Substitutions in a minibinder against a RusA family endodeoxyribonuclease

The surface covered by the binder was mainly one face of a target helix, together with a tyrosine on a neighboring strand and a lysine in the loop after the helix. The target was a RusA family crossover junction endodeoxyribonuclease, and the binder was a helical protein of 91 residues.

Target sequence: MEIETIYGQVIAKANNYQAVPGKDGQKRIIKNDRIREYEKSFCLQCKKYRGRRISGRFKLFIRVWHGSIRFDLDNALKTILDCLQMVEAITNDSLCFEIHAEKRIDQRNPRVEFGLEEINEQKNIFSQNKAI

Starting binder sequence: MSEEERRKREERAKNRPKELIELFREVLGISEEEANEFYDWLYENFPPLFAALRVQYLGDDATEEDKKAAKELVKELGKKFRKWKKEKEKQ

This is the structural model for those sequences.
């Protein structure tokens, strides 16, 4: 299984909004473009898996190196699957049947390391019982 | 600027890749001092895109097409940097 590394802190959809002080002293919510910046960064970096168009059921193996412990592992997975579909590594993220994921901390070099495997399950459940 | 922020910038300065600083000077037509300022500004304000830029230009597997794309990204981010400096000067 090939492993690809994408550098940069994974940004989740929840990180697209922040509260800032308004002139009247009330908080207001603004949307920022952080997830779009991450998606662009992913598309610029992805080479090994770009365009493979894995069309069967697949497993995602992933290690997410967050810049701080406050970032959640599960929020990052949705972003990565979306990015994999954008670069045509996979045809449809709904075909992800297994995820093997780890969270690690590296404040100086946040990144994600991942690999994909197609699922080829063939079971011969009646090979021993063919006569009966 | 806080002492912690100064310390972080001084530590980064020891490890700024010379090749990247020269790229900024060449593409943007700026001084070494301003190229160092641009580096810190990118690191602080555009971390995901800056990560991509370093890989595209300095990565072991960087192709000539990657380096061309890196130059275009530098031009794009350089426009944002100049706009940011102009807005800061109005204050």
């Amino acid at each position: 299984m090939e492993i690809e590394t994408i550098y940069g802190q994974v940004i989740a959809k929840a990180n697209n909004y922040q509260a800032v002080p308004g002139k009247d002293g009330q908080k207001r919510i603004i949307k920022n473009d952080r997830i779009r910046e991450y998606e662009k960064s992913f598309c610029l970096q992805c080479k090994k898996y770009r365009g493979r168009r894995i069309s069967g059921r697949f497993k995602l193996f992933i290690r997410v190196w967050h810049g701080s412990i406050r970032f959640d592992l599960d929020n990052a997975l949705k972003t990565i699957l979306d990015c994999l579909q954008m670069v045509e590594a996979i045809t449809n993220d709904s075909l992800c049947f297994e995820i093997h994921a780890e969270k690690r901390i590296d404040q100086r070099n946040p990144r994600v390391e991942f690999g994909l495997e197609e699922i080829n399950e063939q079971k011969n459940i009646f090979s021993q019982n063919k006569a009966i | 600027m806080s002492e912690e922020e100064r310390r972080k910038r001084e530590e980064r300065a020891k490890n700024r890749p010379k090749e990247l600083i020269e790229l900024f000077r060449e593409v943007l037509g700026i001084s070494e001092e301003e190229a160092n300022e641009f580096y810190d500004w990118l690191y602080e304000n555009f971390p995901p895109l800056f990560a991509a830029l370093r890989v595209q230009y300095l990565g072991d597997d960087a192709t000539e097409e990657d380096k061309k794309a890196a130059k275009e990204l530098v031009k794009e981010l350089g426009k944002k940097f100049r706009k940011w400096k102009k807005e800061k000067e109005k204050q």

All structures were predicted, and each effect came from comparing modelled interfaces, with nothing measured.

At the start, the binder's fourth helix lay against target Glu37, Tyr38, Lys40, Ser41, Leu44 and Gln45 and reached across to Tyr7. Its fifth helix formed salt bridges with target Lys40 and Lys47. Each variant was made from, and compared with, the best design so far, called the reference.

1. The substitution p.Ala52Gln, in the binder's fourth helix, was computed to be strongly unfavorable. Ala52 had packed against target Ser41, Leu44 and Gln45, whereas the glutamine variant could not be placed on the target with confidence. A methyl group lets helices approach closely, and the longer, polar side chain probably did not suit that space.

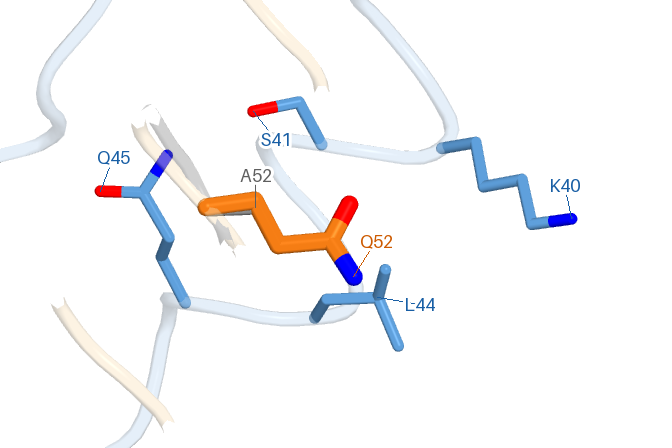
Binder p.Ala52Gln, overlaid on the reference pose, near target Lys40, Ser41, Leu44 and Gln45, with the old side chain gray, the new one orange and target residues blue. Each close-up shows one of several predicted models, with close polar atoms joined by dashes; only those that persist from model to model count as bonds in the text.

2. In the fifth helix, p.Glu76Ala had a large unfavorable computed effect. The glutamate had formed a salt bridge with target Lys40, and with alanine no reliable binding mode emerged. Alanine cannot pair with a lysine, but this comparison alone could not establish that the missing charge was the cause.

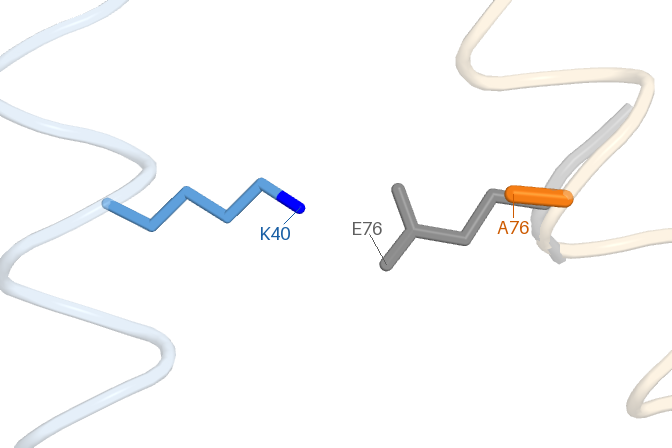
Binder p.Glu76Ala, overlaid on the reference pose, beside target Lys40.

3. The variant p.Ala52Ser was computed to be highly unfavorable. Serine adds only a hydroxyl to the alanine that had rested on target Ser41, Leu44 and Gln45, yet the placement of the binder became uncertain. Bulk alone seemed an incomplete explanation: burying a polar group can be costly, and serine also supports a helix less well.

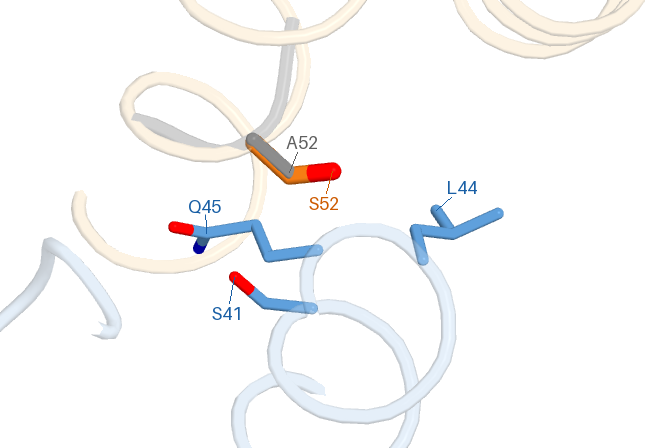
Binder p.Ala52Ser with target Ser41, Leu44 and Gln45.

4. Near the start of the fourth helix, p.Pro48Ala was computed to be strongly favorable. Proline had packed on target Tyr38 and made a backbone hydrogen bond to Ser41. Alanine kept these interactions and also packed on target Glu37, which gained hydrogen bonds from the backbone of binder residues 48 and 49. Removing the proline ring frees an amide NH and reduces bulk, which may have let this end of the helix settle against the target. The variant became the reference.

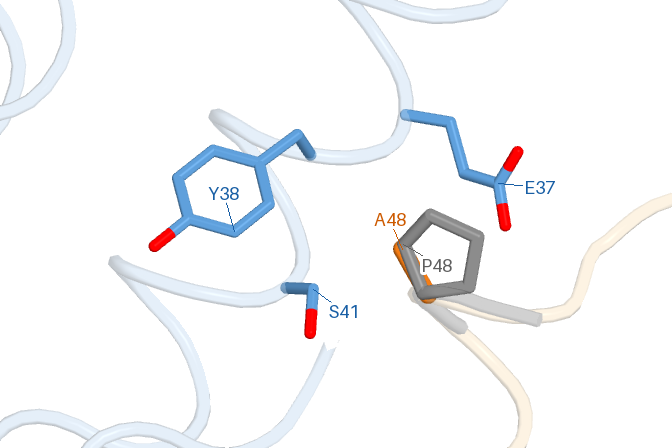
Binder p.Pro48Ala with target Glu37, Tyr38 and Ser41.

5. One residue earlier, p.Pro47Ile proved very unfavorable in the computation. Pro47 had only grazed target Arg34 and Glu37, and isoleucine made no persistent contact. The backbone hydrogen bonds from binder Ala48 and Leu49 to Glu37 also disappeared. Since the proline contributed so little surface, its likelier role was to shape the beginning of the helix and position its neighbors.

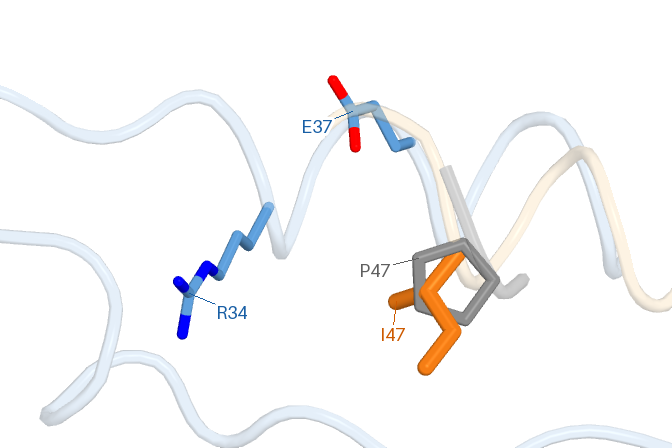
Binder p.Pro47Ile with target Arg34 and Glu37.

6. With p.Ala52Arg, the computed effect was sharply unfavorable. The snug contact of alanine with target Ser41, Leu44 and Gln45 gave way to a complex with no dependable arrangement. Even with Ala48 now present, the site apparently could not accommodate a long, charged side chain.

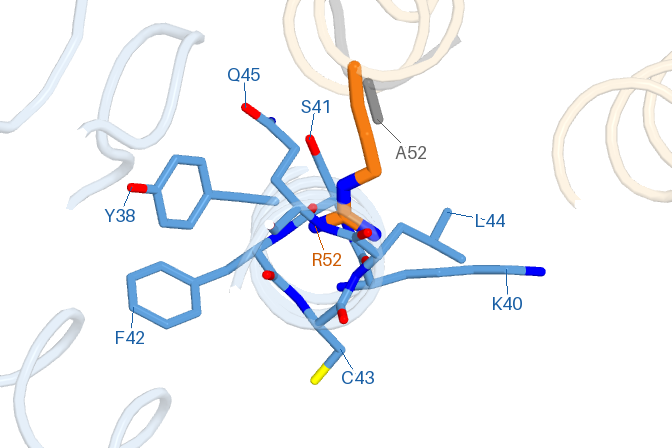
Binder p.Ala52Arg, overlaid on the reference pose, near target Tyr38, Lys40, Ser41, Leu44 and Gln45.

7. The substitution p.Asp60Glu, in the loop after the fourth helix, was computed to be about neutral. Neither acid held a lasting contact with the target, so adding a methylene while keeping the charge presumably altered little at the interface. The reference retained Asp60.

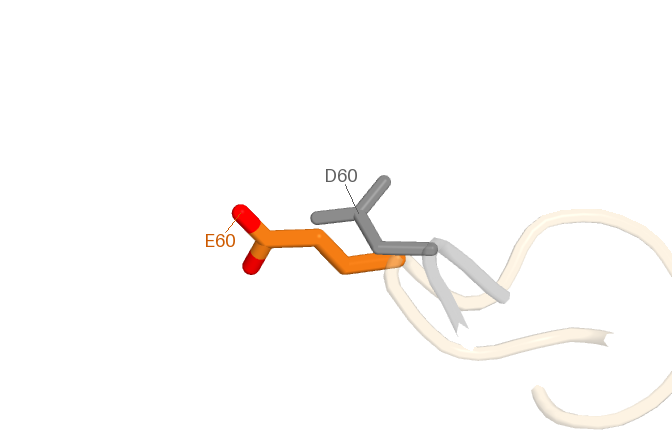
Binder p.Asp60Glu, with no target residue close enough to be drawn.

8. Little computed change followed p.Glu76Thr, and it was not adopted. The salt bridge to target Lys40 was lost, and threonine formed no stable contact in its place. The bridge was therefore dispensable in this design, despite the earlier result with alanine. That variant had still carried Pro48, so the Ala48 interface may have been more tolerant, although the effects of background and side chain could not be separated.

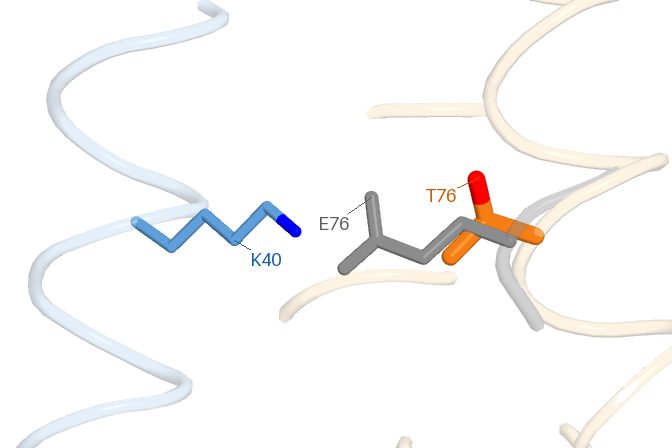
Binder p.Glu76Thr beside target Lys40.

9. In the fourth helix, p.Leu49Phe was computed to be markedly unfavorable. Leucine had packed against target Glu37, Lys40 and Ser41. Phenylalanine still met Glu37 and Lys40 but no longer Ser41, and the backbone hydrogen bonds from binder residues 48 and 49 to Glu37 were gone. The broad, rigid ring probably fitted this spot less well than the branched leucine.

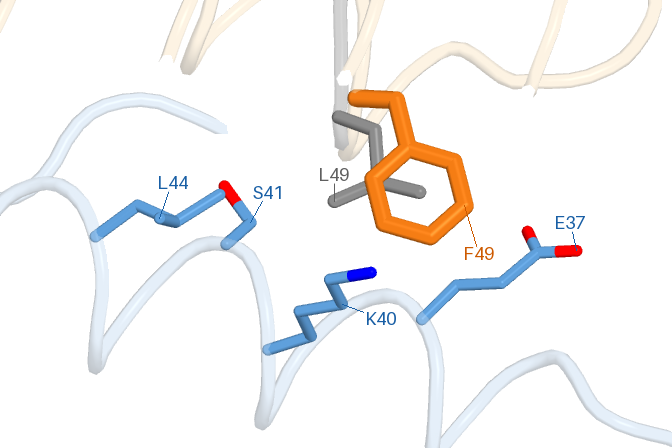
Binder p.Leu49Phe with target Glu37, Lys40, Ser41 and Leu44.

10. The computed outcome of p.Leu49Glu was also heavily unfavorable. Where leucine had covered target Glu37, Lys40 and Ser41, glutamate left the docking unresolved. A carboxylate might have paired with Lys40, but it would also have sat near Glu37 and replaced nonpolar surface. Together with the phenylalanine result, this suggested that both shape and hydrophobicity mattered here.

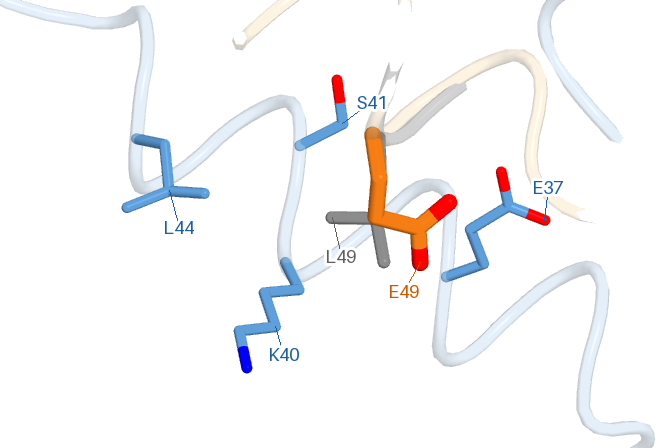
Binder p.Leu49Glu, overlaid on the reference pose, near target Glu37, Lys40, Ser41 and Leu44.

11. Farther along the fourth helix, p.Gln56Leu was computed to be favorable. In the reference, glutamine only brushed target Leu44, and leucine did the same. The backbone hydrogen bonds from binder Ala48 and Leu49 to target Glu37 were lost, which showed that a better prediction did not require them. The contacts did not explain the gain, though a nonpolar, helix-favoring residue may have been a more suitable neighbor for Leu44. This variant became the reference, carrying Ala48 and Leu56.

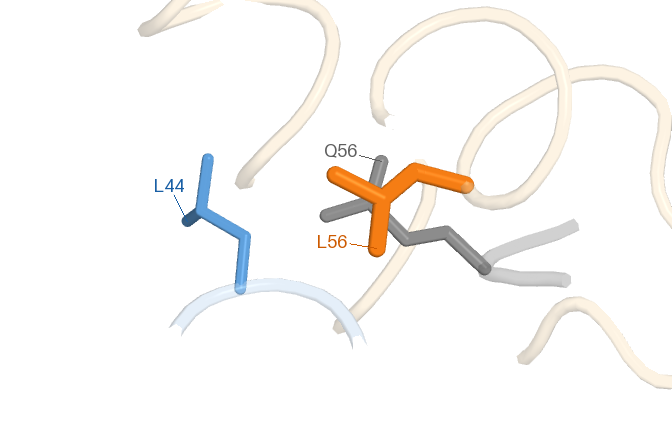
Binder p.Gln56Leu beside target Leu44.

12. The loop substitution p.Ala62Arg left the computed outcome essentially unchanged. Alanine had no regular contact with the target, while arginine made a marginal one with Lys47, and binder Val55 gained packing against target Gln45. A glancing encounter between positive side chains probably offered little, and the extra packing brought no net benefit. Ala62 stayed.

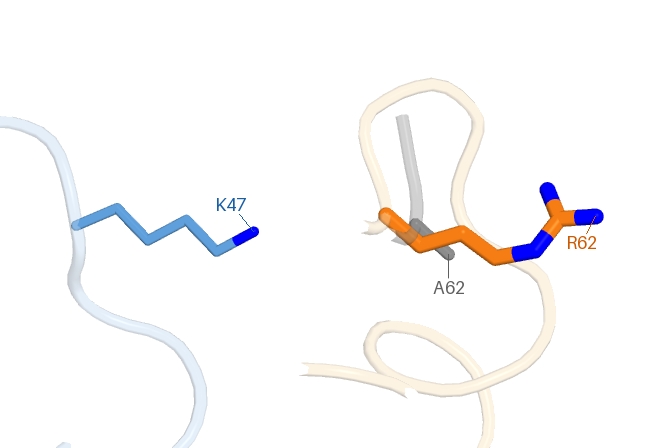
Binder p.Ala62Arg beside target Lys47.

13. For p.Ala52Val, the computation gave a strongly unfavorable result. Alanine had still been seated on target Ser41, Leu44 and Gln45, and the valine variant had no trustworthy placement. Valine is nonpolar, so polarity could not account for every loss at this position. Each replacement had been larger than alanine and less favorable to a helix, pointing to tight space, helical preference or both.

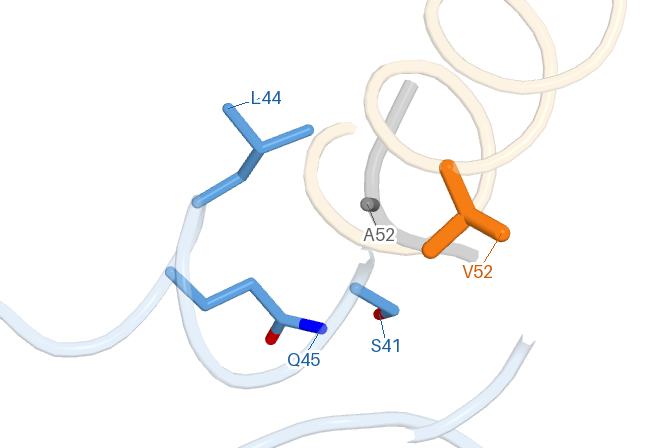
Binder p.Ala52Val with target Ser41, Leu44 and Gln45.

14. In the second helix, p.Glu22Asp was computed to be roughly neutral and was not kept. The position made no sustained target contact with either residue, and shortening an acid away from the interface evidently mattered little.

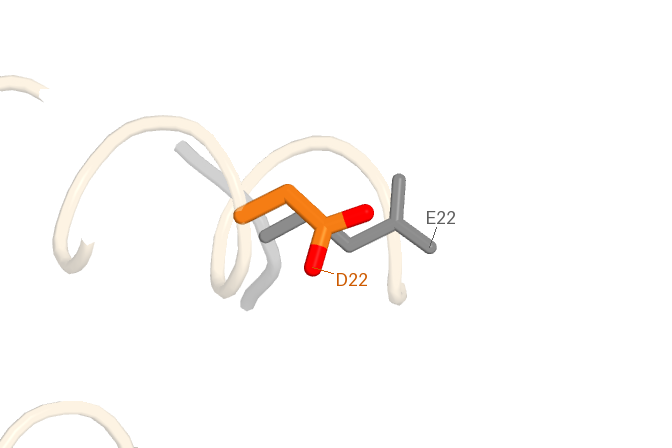
Binder p.Glu22Asp, with no target residue near enough to be shown.

15. No appreciable computed effect came from p.Asn36Asp in the third helix. Neither the amide nor the similarly sized carboxylate engaged the target consistently, so the new charge had no apparent partner there. The reference kept Asn36.

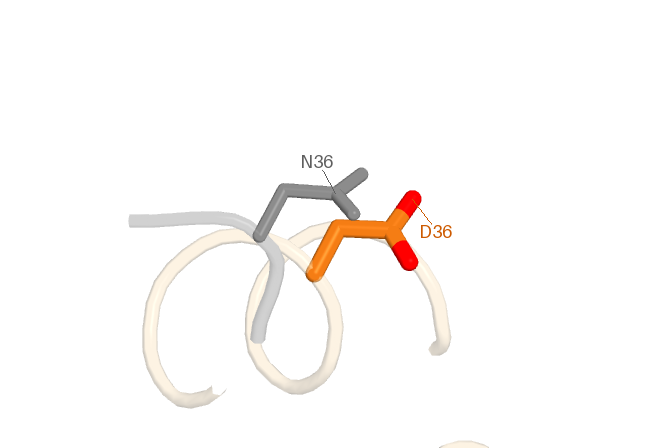
Binder p.Asn36Asp, with no target residue within drawing range.

16. The substitution p.Leu73Asp, in the fifth helix, was computed to be severely unfavorable. Leucine had only lightly touched target Lys40 and Leu44, yet with aspartate the complex could no longer be modelled confidently. So slight a contact hardly explained the loss. Leu73 may have supported the binder's own helical packing, which a short, charged residue with poor helix propensity could have disturbed.

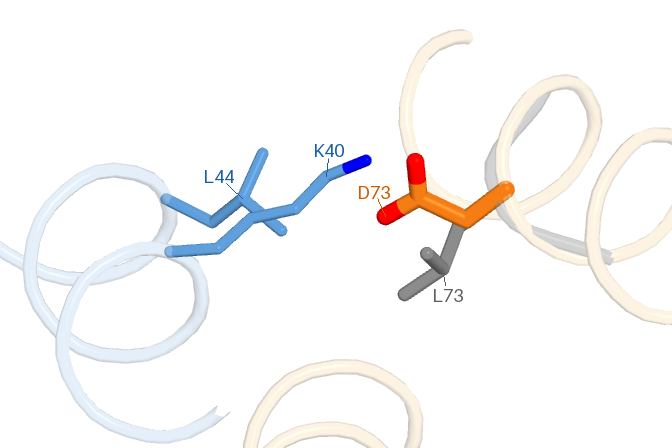
Binder p.Leu73Asp, overlaid on the reference pose, near target Lys40 and Leu44.

The best design was variant 11, which combined p.Pro48Ala and p.Gln56Leu. It was computed to be far more favorable than the start, and its interface was predicted with confidence.

Final binder sequence: MSEEERRKREERAKNRPKELIELFREVLGISEEEANEFYDWLYENFPALFAALRVLYLGDDATEEDKKAAKELVKELGKKFRKWKKEKEKQ

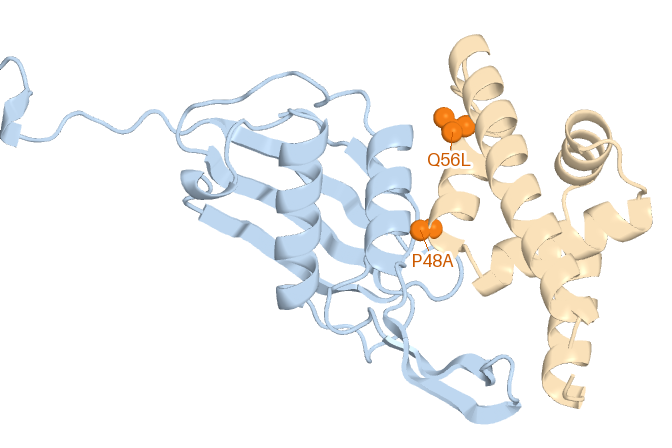
The whole final complex, with the target pale blue, the binder pale orange and the side chains that differ from the start as orange spheres.

For this target, the predictions favored a closely seated helix with small or aliphatic side chains. Binder Ala48 lay on target Glu37 and Tyr38 with a backbone hydrogen bond to Ser41, Leu49 covered Glu37, Lys40 and Ser41, and Ala52 fitted against Ser41, Leu44 and Gln45. Leucine was preferred to glutamine at binder position 56, and Pro47 and Leu73 were worth keeping despite their slight contacts.

Binder Phe46 on target Glu37, Ala51 and Val55 on Tyr7, and the salt bridge from Asp66 to Lys47 completed the interface but were never varied. Binder Glu76 paired with target Lys40, although threonine served about as well once Ala48 was present. The changes tried at binder positions 22, 36, 60 and 62 made little difference.

The predictions argued against anything larger than alanine at binder position 52, an aromatic or acidic residue at 49, proline at 48, isoleucine at 47 and aspartate at 73, and they advised caution with alanine at 76.